A nanobody against a DUF995 domain-containing protein

The nanobody covers a face of its target, a DUF995 domain-containing protein from Alphaproteobacteria, where largely hydrophobic strands are bordered by loops bearing charged and polar side chains. CDR3 lies across the strands, while CDR1, CDR2 and nearby framework residues meet the edges. Nothing here comes from a binding experiment; every structure and outcome is a prediction.

Target sequence: MFRTLMITATAVLFSTAAFADPMATRYDNTTVITNAKGEVTKIHYNKDNTFEAMGPQGTMKGTWAITDGTLCLTQTEPAPAADAKPICNPVAEHAVGDKWEMGEGDAKVMIELVAGR

Starting nanobody: QVQLVESGGGLVQAGDSLTLSCAASGRTISTYDMGWFRQHPGKEREFVASILRIDDSTYYADSVKGRFTISRDDVKNMVYLQMNSLKPEDTAVYYCAAGHTFGGLVYLLQYDYWGQGTQVTVSS

Folding the sequences together gives this model.
């Protein structure tokens, strides 16, 4: 007089591709750019898609976005030129302590992701 | 929209000098960062020189540094490339370009407007 019906629920595990945010290591840290003349610009990227840059020409602010694997920057302060367009470059993941180069000739820079703000 | 027309190209001998001019119209160049590029036969365009609007600072490719000089005249709405000690390797179509950078960072300089180019041929 006791039939226990055990319903075994099979959990179907869905494998999802890991979503990598190529900017994630930048949010609490400082992107330091040193040009061929030794001038330094520091950039803080915020998770809310804003950024601040501090360099020899003062403080600048703007917004950033990722479009089709590119990091696009739009200046907001100081006010941009009327026909200025977003500035877009390839983006890759970097770890704190990474150094990499971009640009050619005198335009070449060293970029470092430095711990902290 | 700014329009750019290069002039001053031609055939010269190795060791000669040549001045390229870029006439801008439609807008004043005072709001643009300006540059020169070149394209060798069968190759991609390559950077030659740039001059920033904010402080007139100049930047050069290693292959031309010390031989070429970029300059601008915002009153005449002109950009120049003085090319000295020309070599056969300088043979290319030369393009004037206008754009903007962010924060004076030349590696971010994005050129949105281009001339049609002028041929420079340097014979040995």
């Amino acid at each position: 007089m006791f039939r226990t019906l055990m319903i075994t629920a099979t959990a179907v595990l869905f494998s999802t591709a890991a979503f990598a945010d190529p900017m994630a290591t930048r949010y609490d840290n400082t992107t330091v750019i040193t040009n061929a003349k030794g001038e330094v610009t520091k950039i803080h990227y915020n998770k809310d898609n804003t950024f601040e840059a501090m360099g020899p020409q003062g403080t600048m602010k703007g917004t950033w976005a990722i479009t089709d694997g590119t990091l696009c920057l739009t200046q907001t302060e100081p006010a941009p030129a009327a026909d200025a367009k977003p500035i877009c470059n390839p983006v890759a993941e970097h770890a704190v302590g990474d150094k990499w180069e971009m640009g050619e000739g005198d335009a070449k820079v060293m970029i470092e992701l430095v711990a902290g703000r | 929209q700014v329009q750019l027309v290069e002039s001053g190209g031609g055939l010269v001998q190795a060791g000669d000098s040549l001045t390229l001019s870029c006439a801008a119209s439609g807008r004043t160049i005072s709001t643009y960062d300006m540059g020169w590029f070149r394209q060798h036969p069968g190759k991609e365009r390559e950077f030659v020189a740039s001059i920033l609007r904010i402080d007139d600072s100049t930047y050069y490719a290693d292959s031309v540094k010390g031989r070429f000089t970029i300059s601008r005249d915002d009153v005449k709405n002109m950009v120049y490339l003085q090319m000295n000690s020309l070599k056969p390797e300088d043979t290319a179509v030369y393009y004037c370009a206008a754009g903007h950078t962010f924060g004076g960072l030349v590696y971010l300089l994005q050129y949105d407007y281009w001339g049609q180019g002028t041929q420079v041929t340097v014979s040995s």

Numbering runs sequentially along each chain and follows no antibody scheme. Target residues are labelled as such, and all others belong to the binder. Each mutant is made from and compared with the parent sequence, the best design up to that point.

What does S57G do in CDR2? Prediction: the mutant binds more weakly and is set aside. Serine and glycine both only graze target Lys37, and the backbone of Gly104 gains a hydrogen bond to target Gln57. These contacts do not explain the loss, though glycine may make the loop too flexible.

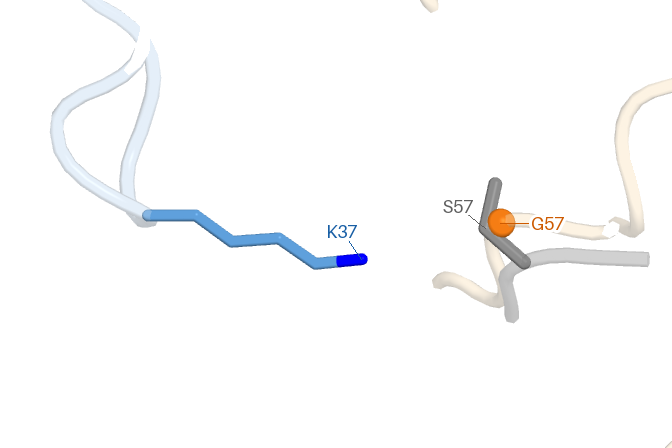
S57G near target Lys37, with the old side chain gray, the new one orange and target residues blue. Here and below, any dashes link polar atoms that lie close in one sampled model; some don't hold up in repeat predictions, and the text doesn't count them.

How does D55Y, also in CDR2, fare? Prediction: binding is much weaker, and the parent sequence stays. Like the aspartate, the tyrosine only brushes target Gln57, while His100 loses contact with target Asp83. The ring finds no new partner, but the size of the penalty has no clear local cause.

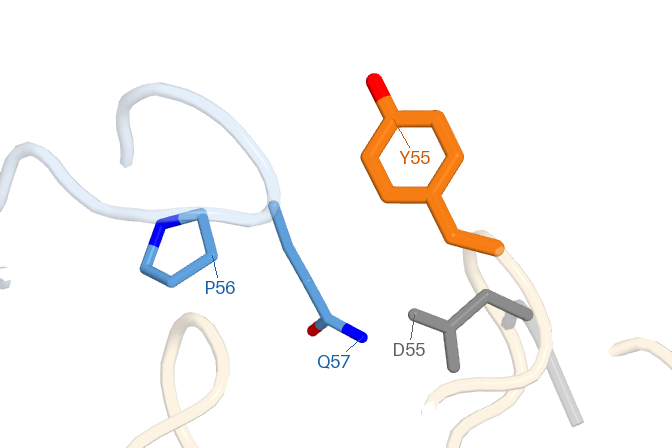
D55Y beside target Pro56 and Gln57.

What happens with T58D in CDR2 and F102L in CDR3 together? Prediction: this mutant binds more tightly and becomes the parent sequence. Phe102 lay against target Phe51, Ala53, Met60 and Gln75; leucine keeps the last two and reaches target Leu73 and Ile87 instead of the others. Thr58 skimmed target Lys37 and Asp106, whereas Asp58 skims only the lysine. Tyr59 also picks up target Ala107. Leucine may fit the hydrophobic patch well, and aspartate may favor the nearby positive charge, but neither edit can be credited alone.

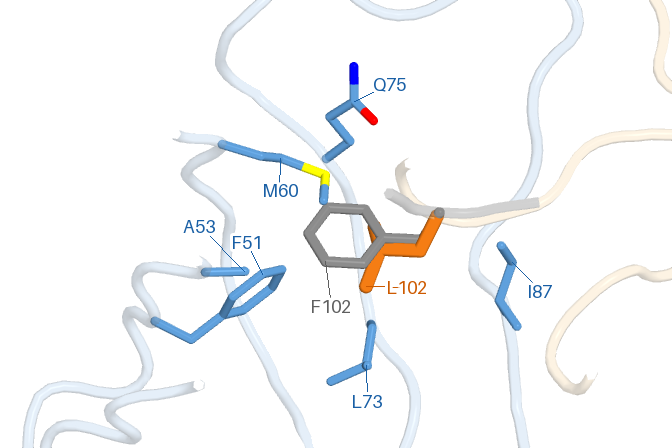
F102L among target Phe51, Ala53, Met60, Leu73, Gln75 and Ile87.

What about pairing Y32H in CDR1 with Q110W in CDR3? Prediction: the mutant binds much more weakly and is dropped. In the parent sequence, Tyr32 hydrogen-bonds to target Asp83, while Gln110 rests on target Ile87 and hydrogen-bonds to the backbone of target Cys88. The mutant cannot be placed reliably, so its contacts are unknown. Either the shorter histidine or the bulky tryptophan could disrupt these polar anchors.

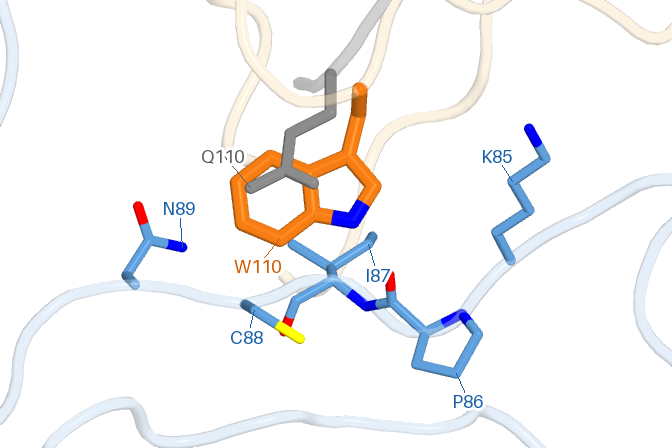
Q110W laid onto the earlier design's pose, near target Pro86, Ile87, Cys88 and Asn89.

What follows from Y107T and D112G, both in CDR3? Prediction: much weaker binding, so neither edit is kept. Tyr107 covered target Ile33, Met102, Val109 and Ile111, but threonine merely grazes target Asn89. Glycine gives up the salt bridge from Asp112 to target Lys85, and contacts made by Tyr32, Tyr59 and Lys65 also lapse. Lost hydrophobic cover and a lost charge pair are both plausible causes.

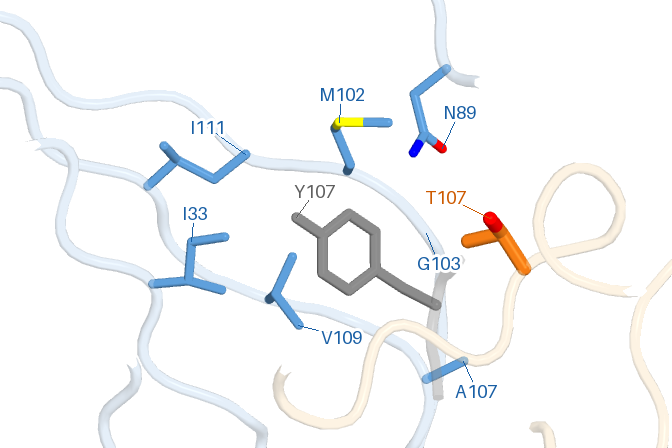
Y107T with target Ile33, Asn89, Met102, Val109 and Ile111.

How does L102Y affect binding? Prediction: it becomes much weaker, and Leu102 remains. Tyrosine keeps the leucine's contacts, adds target Thr74 and hydrogen-bonds to the backbone of target Leu73. Elsewhere, however, Tyr59 loses target Ala107, His100 loses target Asp83 and Tyr107 loses target Ile111. Since phenylalanine fitted here earlier, accommodating the extra hydroxyl may shift the binder at the expense of other contacts.

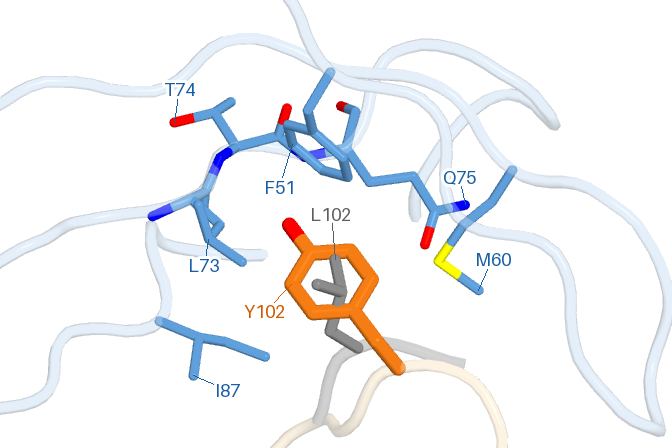
L102Y among target Phe51, Met60, Leu73, Thr74, Gln75 and Ile87.

What does G104K do in CDR3? Prediction: the mutant binds more tightly and is the new parent sequence. Glycine had no consistent partner, whereas lysine lies along target Glu39 and Gln57 and forms a salt bridge with the glutamate. Asp58 also gains a salt bridge to target Lys37. These charge pairs appear to outweigh the contacts lost between Leu102 and target Leu73 and Gln75, and between Tyr59 and target Ala107.

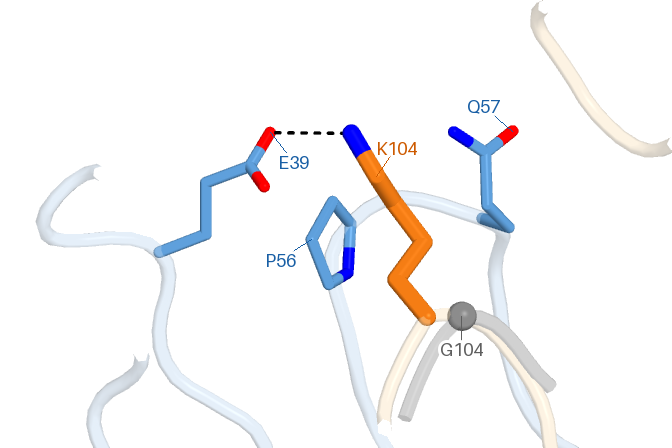
G104K beside target Glu39, Pro56 and Gln57.

And Y59K, in CDR2? Prediction: binding is much weaker, so the edit is discarded. Tyr59 sits against target Lys37 and Asp106. With lysine, no dependable arrangement of the complex emerges. Removing the broad ring and putting a positive charge near target Lys37 could both hurt, despite the neighboring aspartate.

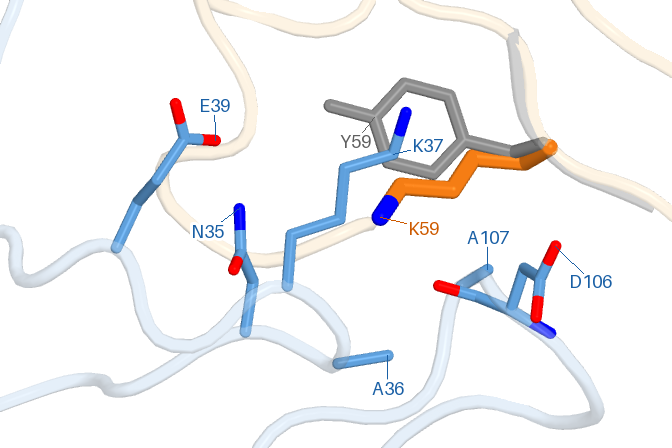
Y59K laid onto the earlier design's pose, near target Lys37, Glu39, Asp106 and Ala107.

What is the effect of Y32I alone? Prediction: this mutant binds more weakly and is not carried forward. Isoleucine cannot replace the tyrosine's hydrogen bond to target Asp83 and makes no lasting contact. His100 moves from target Ala81 and Asp83 to target Lys85 and Ile87, while Asp112 loses its close contact with that lysine. Tyr32 thus seems to help position the binder against this target loop.

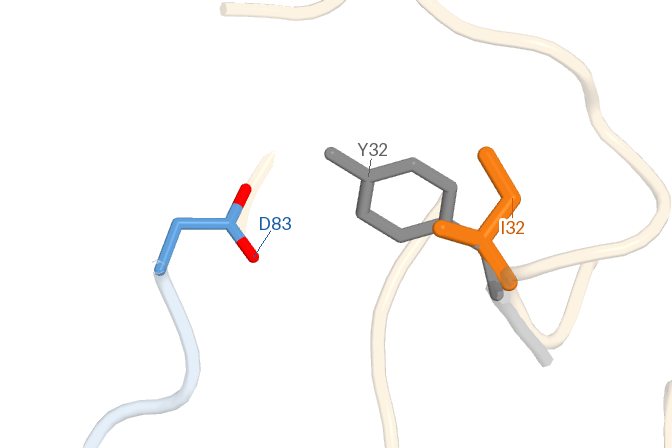
Y32I near target Asp83.

What happens with K104L? Prediction: the mutant binds much more weakly, and Lys104 stays. Leucine touches target Thr41 and Gln57 but cannot form the salt bridge to target Glu39. Leu102 also trades target Phe51 for target Leu73 and Ile87. The benefit of lysine therefore seems to depend on its charge, and not simply on filling space.

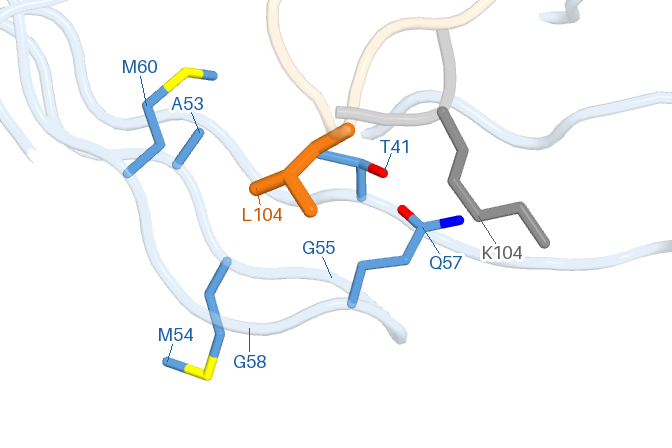
K104L near target Thr41, Gly55, Gln57 and Met60.

How do K104G and Q110T fare together? Prediction: much weaker binding, leaving the parent sequence unchanged. Glycine again lacks the salt bridge to target Glu39. The short threonine only brushes target Ile87 and Cys88, without the hydrogen bond that glutamine made to the target backbone. Leu102 regains target Leu73, evidently too little to compensate. Glycine was already less favorable than lysine, and Q110T probably adds to the cost.

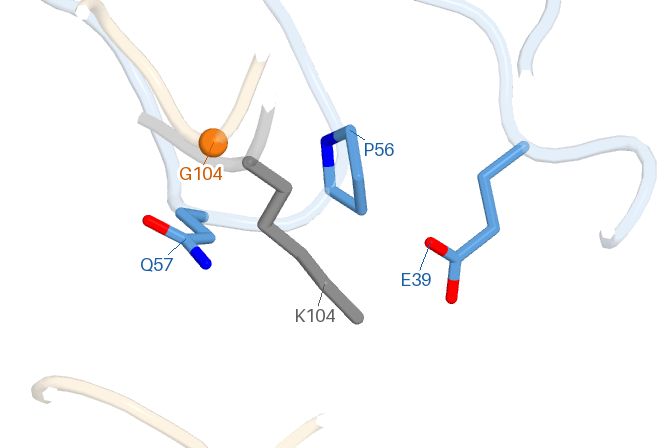
K104G beside target Glu39, Pro56 and Gln57.

What comes of D58N with Y59I in CDR2? Prediction: binding is much weaker, and both edits are left behind. Asp58 held target Lys37 through a salt bridge and a backbone hydrogen bond, and asparagine keeps neither. Isoleucine retains the tyrosine's contact with target Asp106 but exchanges target Lys37 for target Ala107. Gln110 gains a hydrogen bond to the backbone of target Pro86. Both edited positions let go of the same lysine, a likely cause that cannot be divided between them.

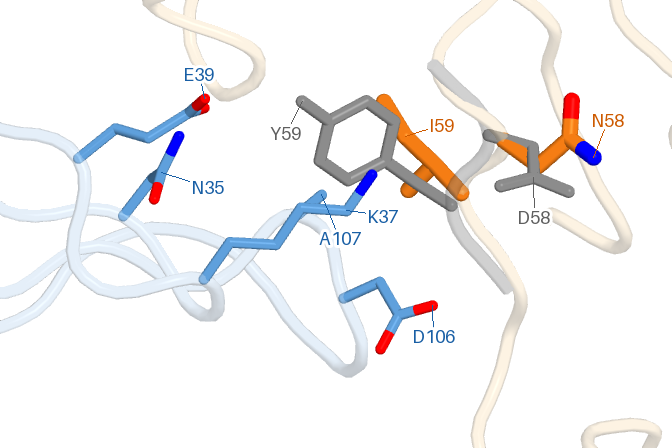
D58N and Y59I near target Asn35, Lys37, Asp106 and Ala107.

What does Y107E do? Prediction: the mutant binds about as tightly as the parent sequence, which is retained. By now Tyr107 lies against only target Met102 and Val109, and glutamate reaches both, perhaps through its methylene groups. Gains elsewhere, including framework Phe47 against target Glu104, may offset the loss of the Asp58 salt bridge and of contact between Leu108 and target Ile87. An aromatic ring appears unnecessary here in this background.

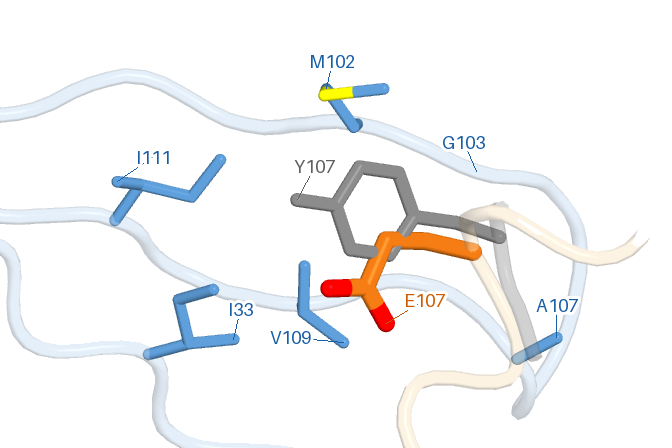
Y107E with target Ile33, Met102, Val109 and Ile111.

How does G103Q fare in CDR3? Prediction: binding is tighter, and this mutant takes over as the parent sequence. Glycine only skimmed target Met60. Glutamine nestles against target Thr41, Gly55, Gln57 and Met60 and hydrogen-bonds to the backbone of target Ala53, Gln57 and Gly58, while its own backbone also bonds to target Gln57. Leu102 gains target Ala53, although Asp58 loses its salt bridge. An amide can both donate and accept hydrogen bonds, which probably suits this exposed stretch of backbone.

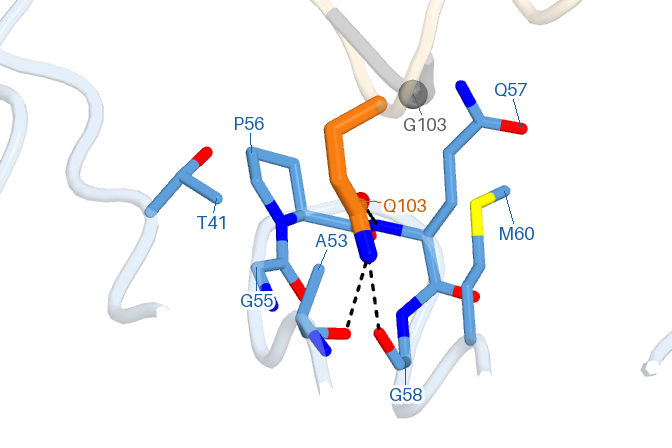
G103Q among target Thr41, Ala53, Gly55, Gln57, Gly58 and Met60.

What is the result of Y59Q? Prediction: the mutant binds much more weakly, so Tyr59 is kept. Like isoleucine before it, glutamine touches target Asp106 and Ala107 but leaves target Lys37. Asp58 loses its backbone hydrogen bond to that lysine, and Leu102 and Gln103 lose interactions with target Ala53. The charged, aliphatic and polar replacements tried all suggest that the tyrosine ring supports this edge of the interface.

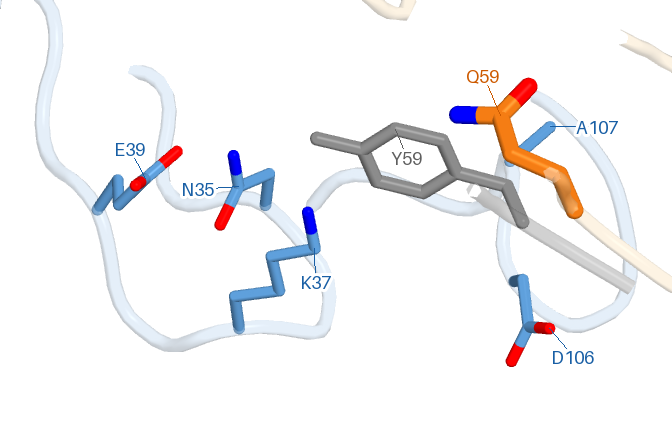
Y59Q near target Lys37, Asp106 and Ala107.

What about L105I in CDR3? Prediction: binding is essentially unchanged, and the edit is not adopted. Both isomers rest against target Ile33 and Thr41. Phe47 gains target Ala107, Asp58 recovers its salt bridge and the Lys104 backbone hydrogen-bonds to target Asn35, with no net benefit. This spot seems to accept either branching pattern.

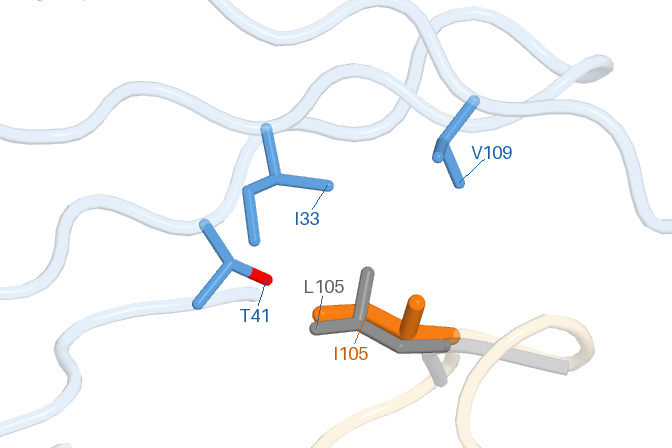
L105I beside target Ile33, Thr41 and Val109.

What does Q103L do? Prediction: the mutant binds more weakly, and Gln103 stays. Leucine touches target Ala53 and Met60 but makes none of the glutamine's hydrogen bonds, and Lys104 loses contact with target Pro56. Because the two side chains are similar in size, the advantage of glutamine probably lies in its polar amide.

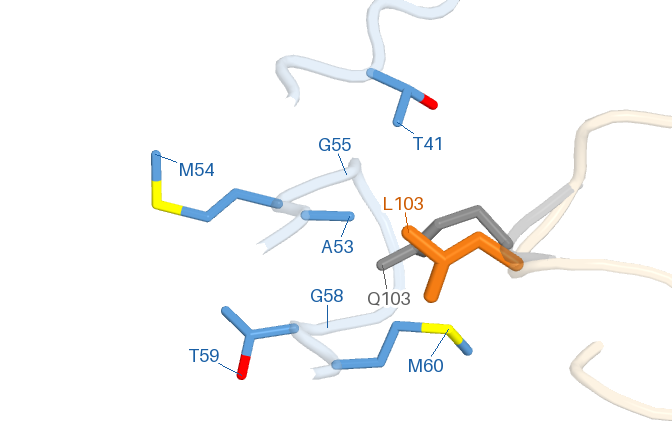
Q103L near target Thr41, Ala53, Gly55, Gly58 and Met60.

The best design overall carries T58D, F102L, G103Q and G104K. It is predicted to bind much more tightly than the starting nanobody, with a confidently modelled interface.

Final nanobody: QVQLVESGGGLVQAGDSLTLSCAASGRTISTYDMGWFRQHPGKEREFVASILRIDDSDYYADSVKGRFTISRDDVKNMVYLQMNSLKPEDTAVYYCAAGHTLQKLVYLLQYDYWGQGTQVTVSS

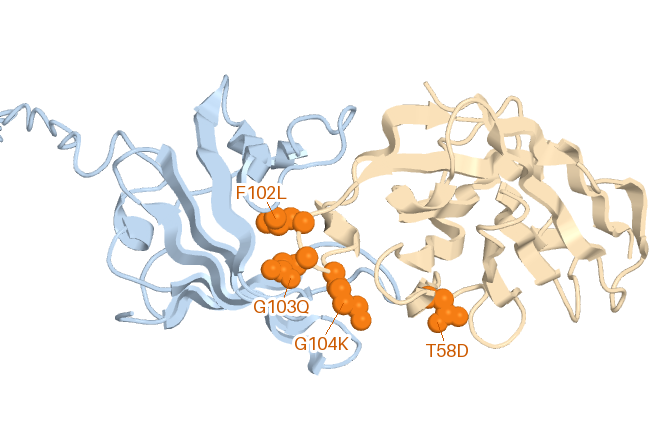
The final complex, with the target pale blue, the binder pale orange and side chains that differ from the start as orange spheres.

The predictions favor a CDR3 that matches each part of this surface in turn. Position 102 suits a nonpolar side chain such as leucine against target Phe51, Ala53 and Met60. Position 103 favors glutamine for bonding to the target backbone, and position 104 favors lysine opposite target Glu39. Position 105 accepts leucine or isoleucine, and position 107 tolerates glutamate as well as tyrosine.

Around the edges, the predictions favor Tyr59 against target Lys37 and Asp106, and Tyr32 bonded to target Asp83. Asp58 near target Lys37, Gln110 at the backbone of target Cys88 and Asp112 beside target Lys85 also look worth keeping, though they were changed only in paired edits. The models argue against glycine at 57, tyrosine at 55 or 102, leucine at 103 or 104, and replacing either tyrosine anchor. Extra contacts alone do not ensure tighter predicted binding: the favored side chains complement the local chemistry while leaving most of the surrounding interface in place.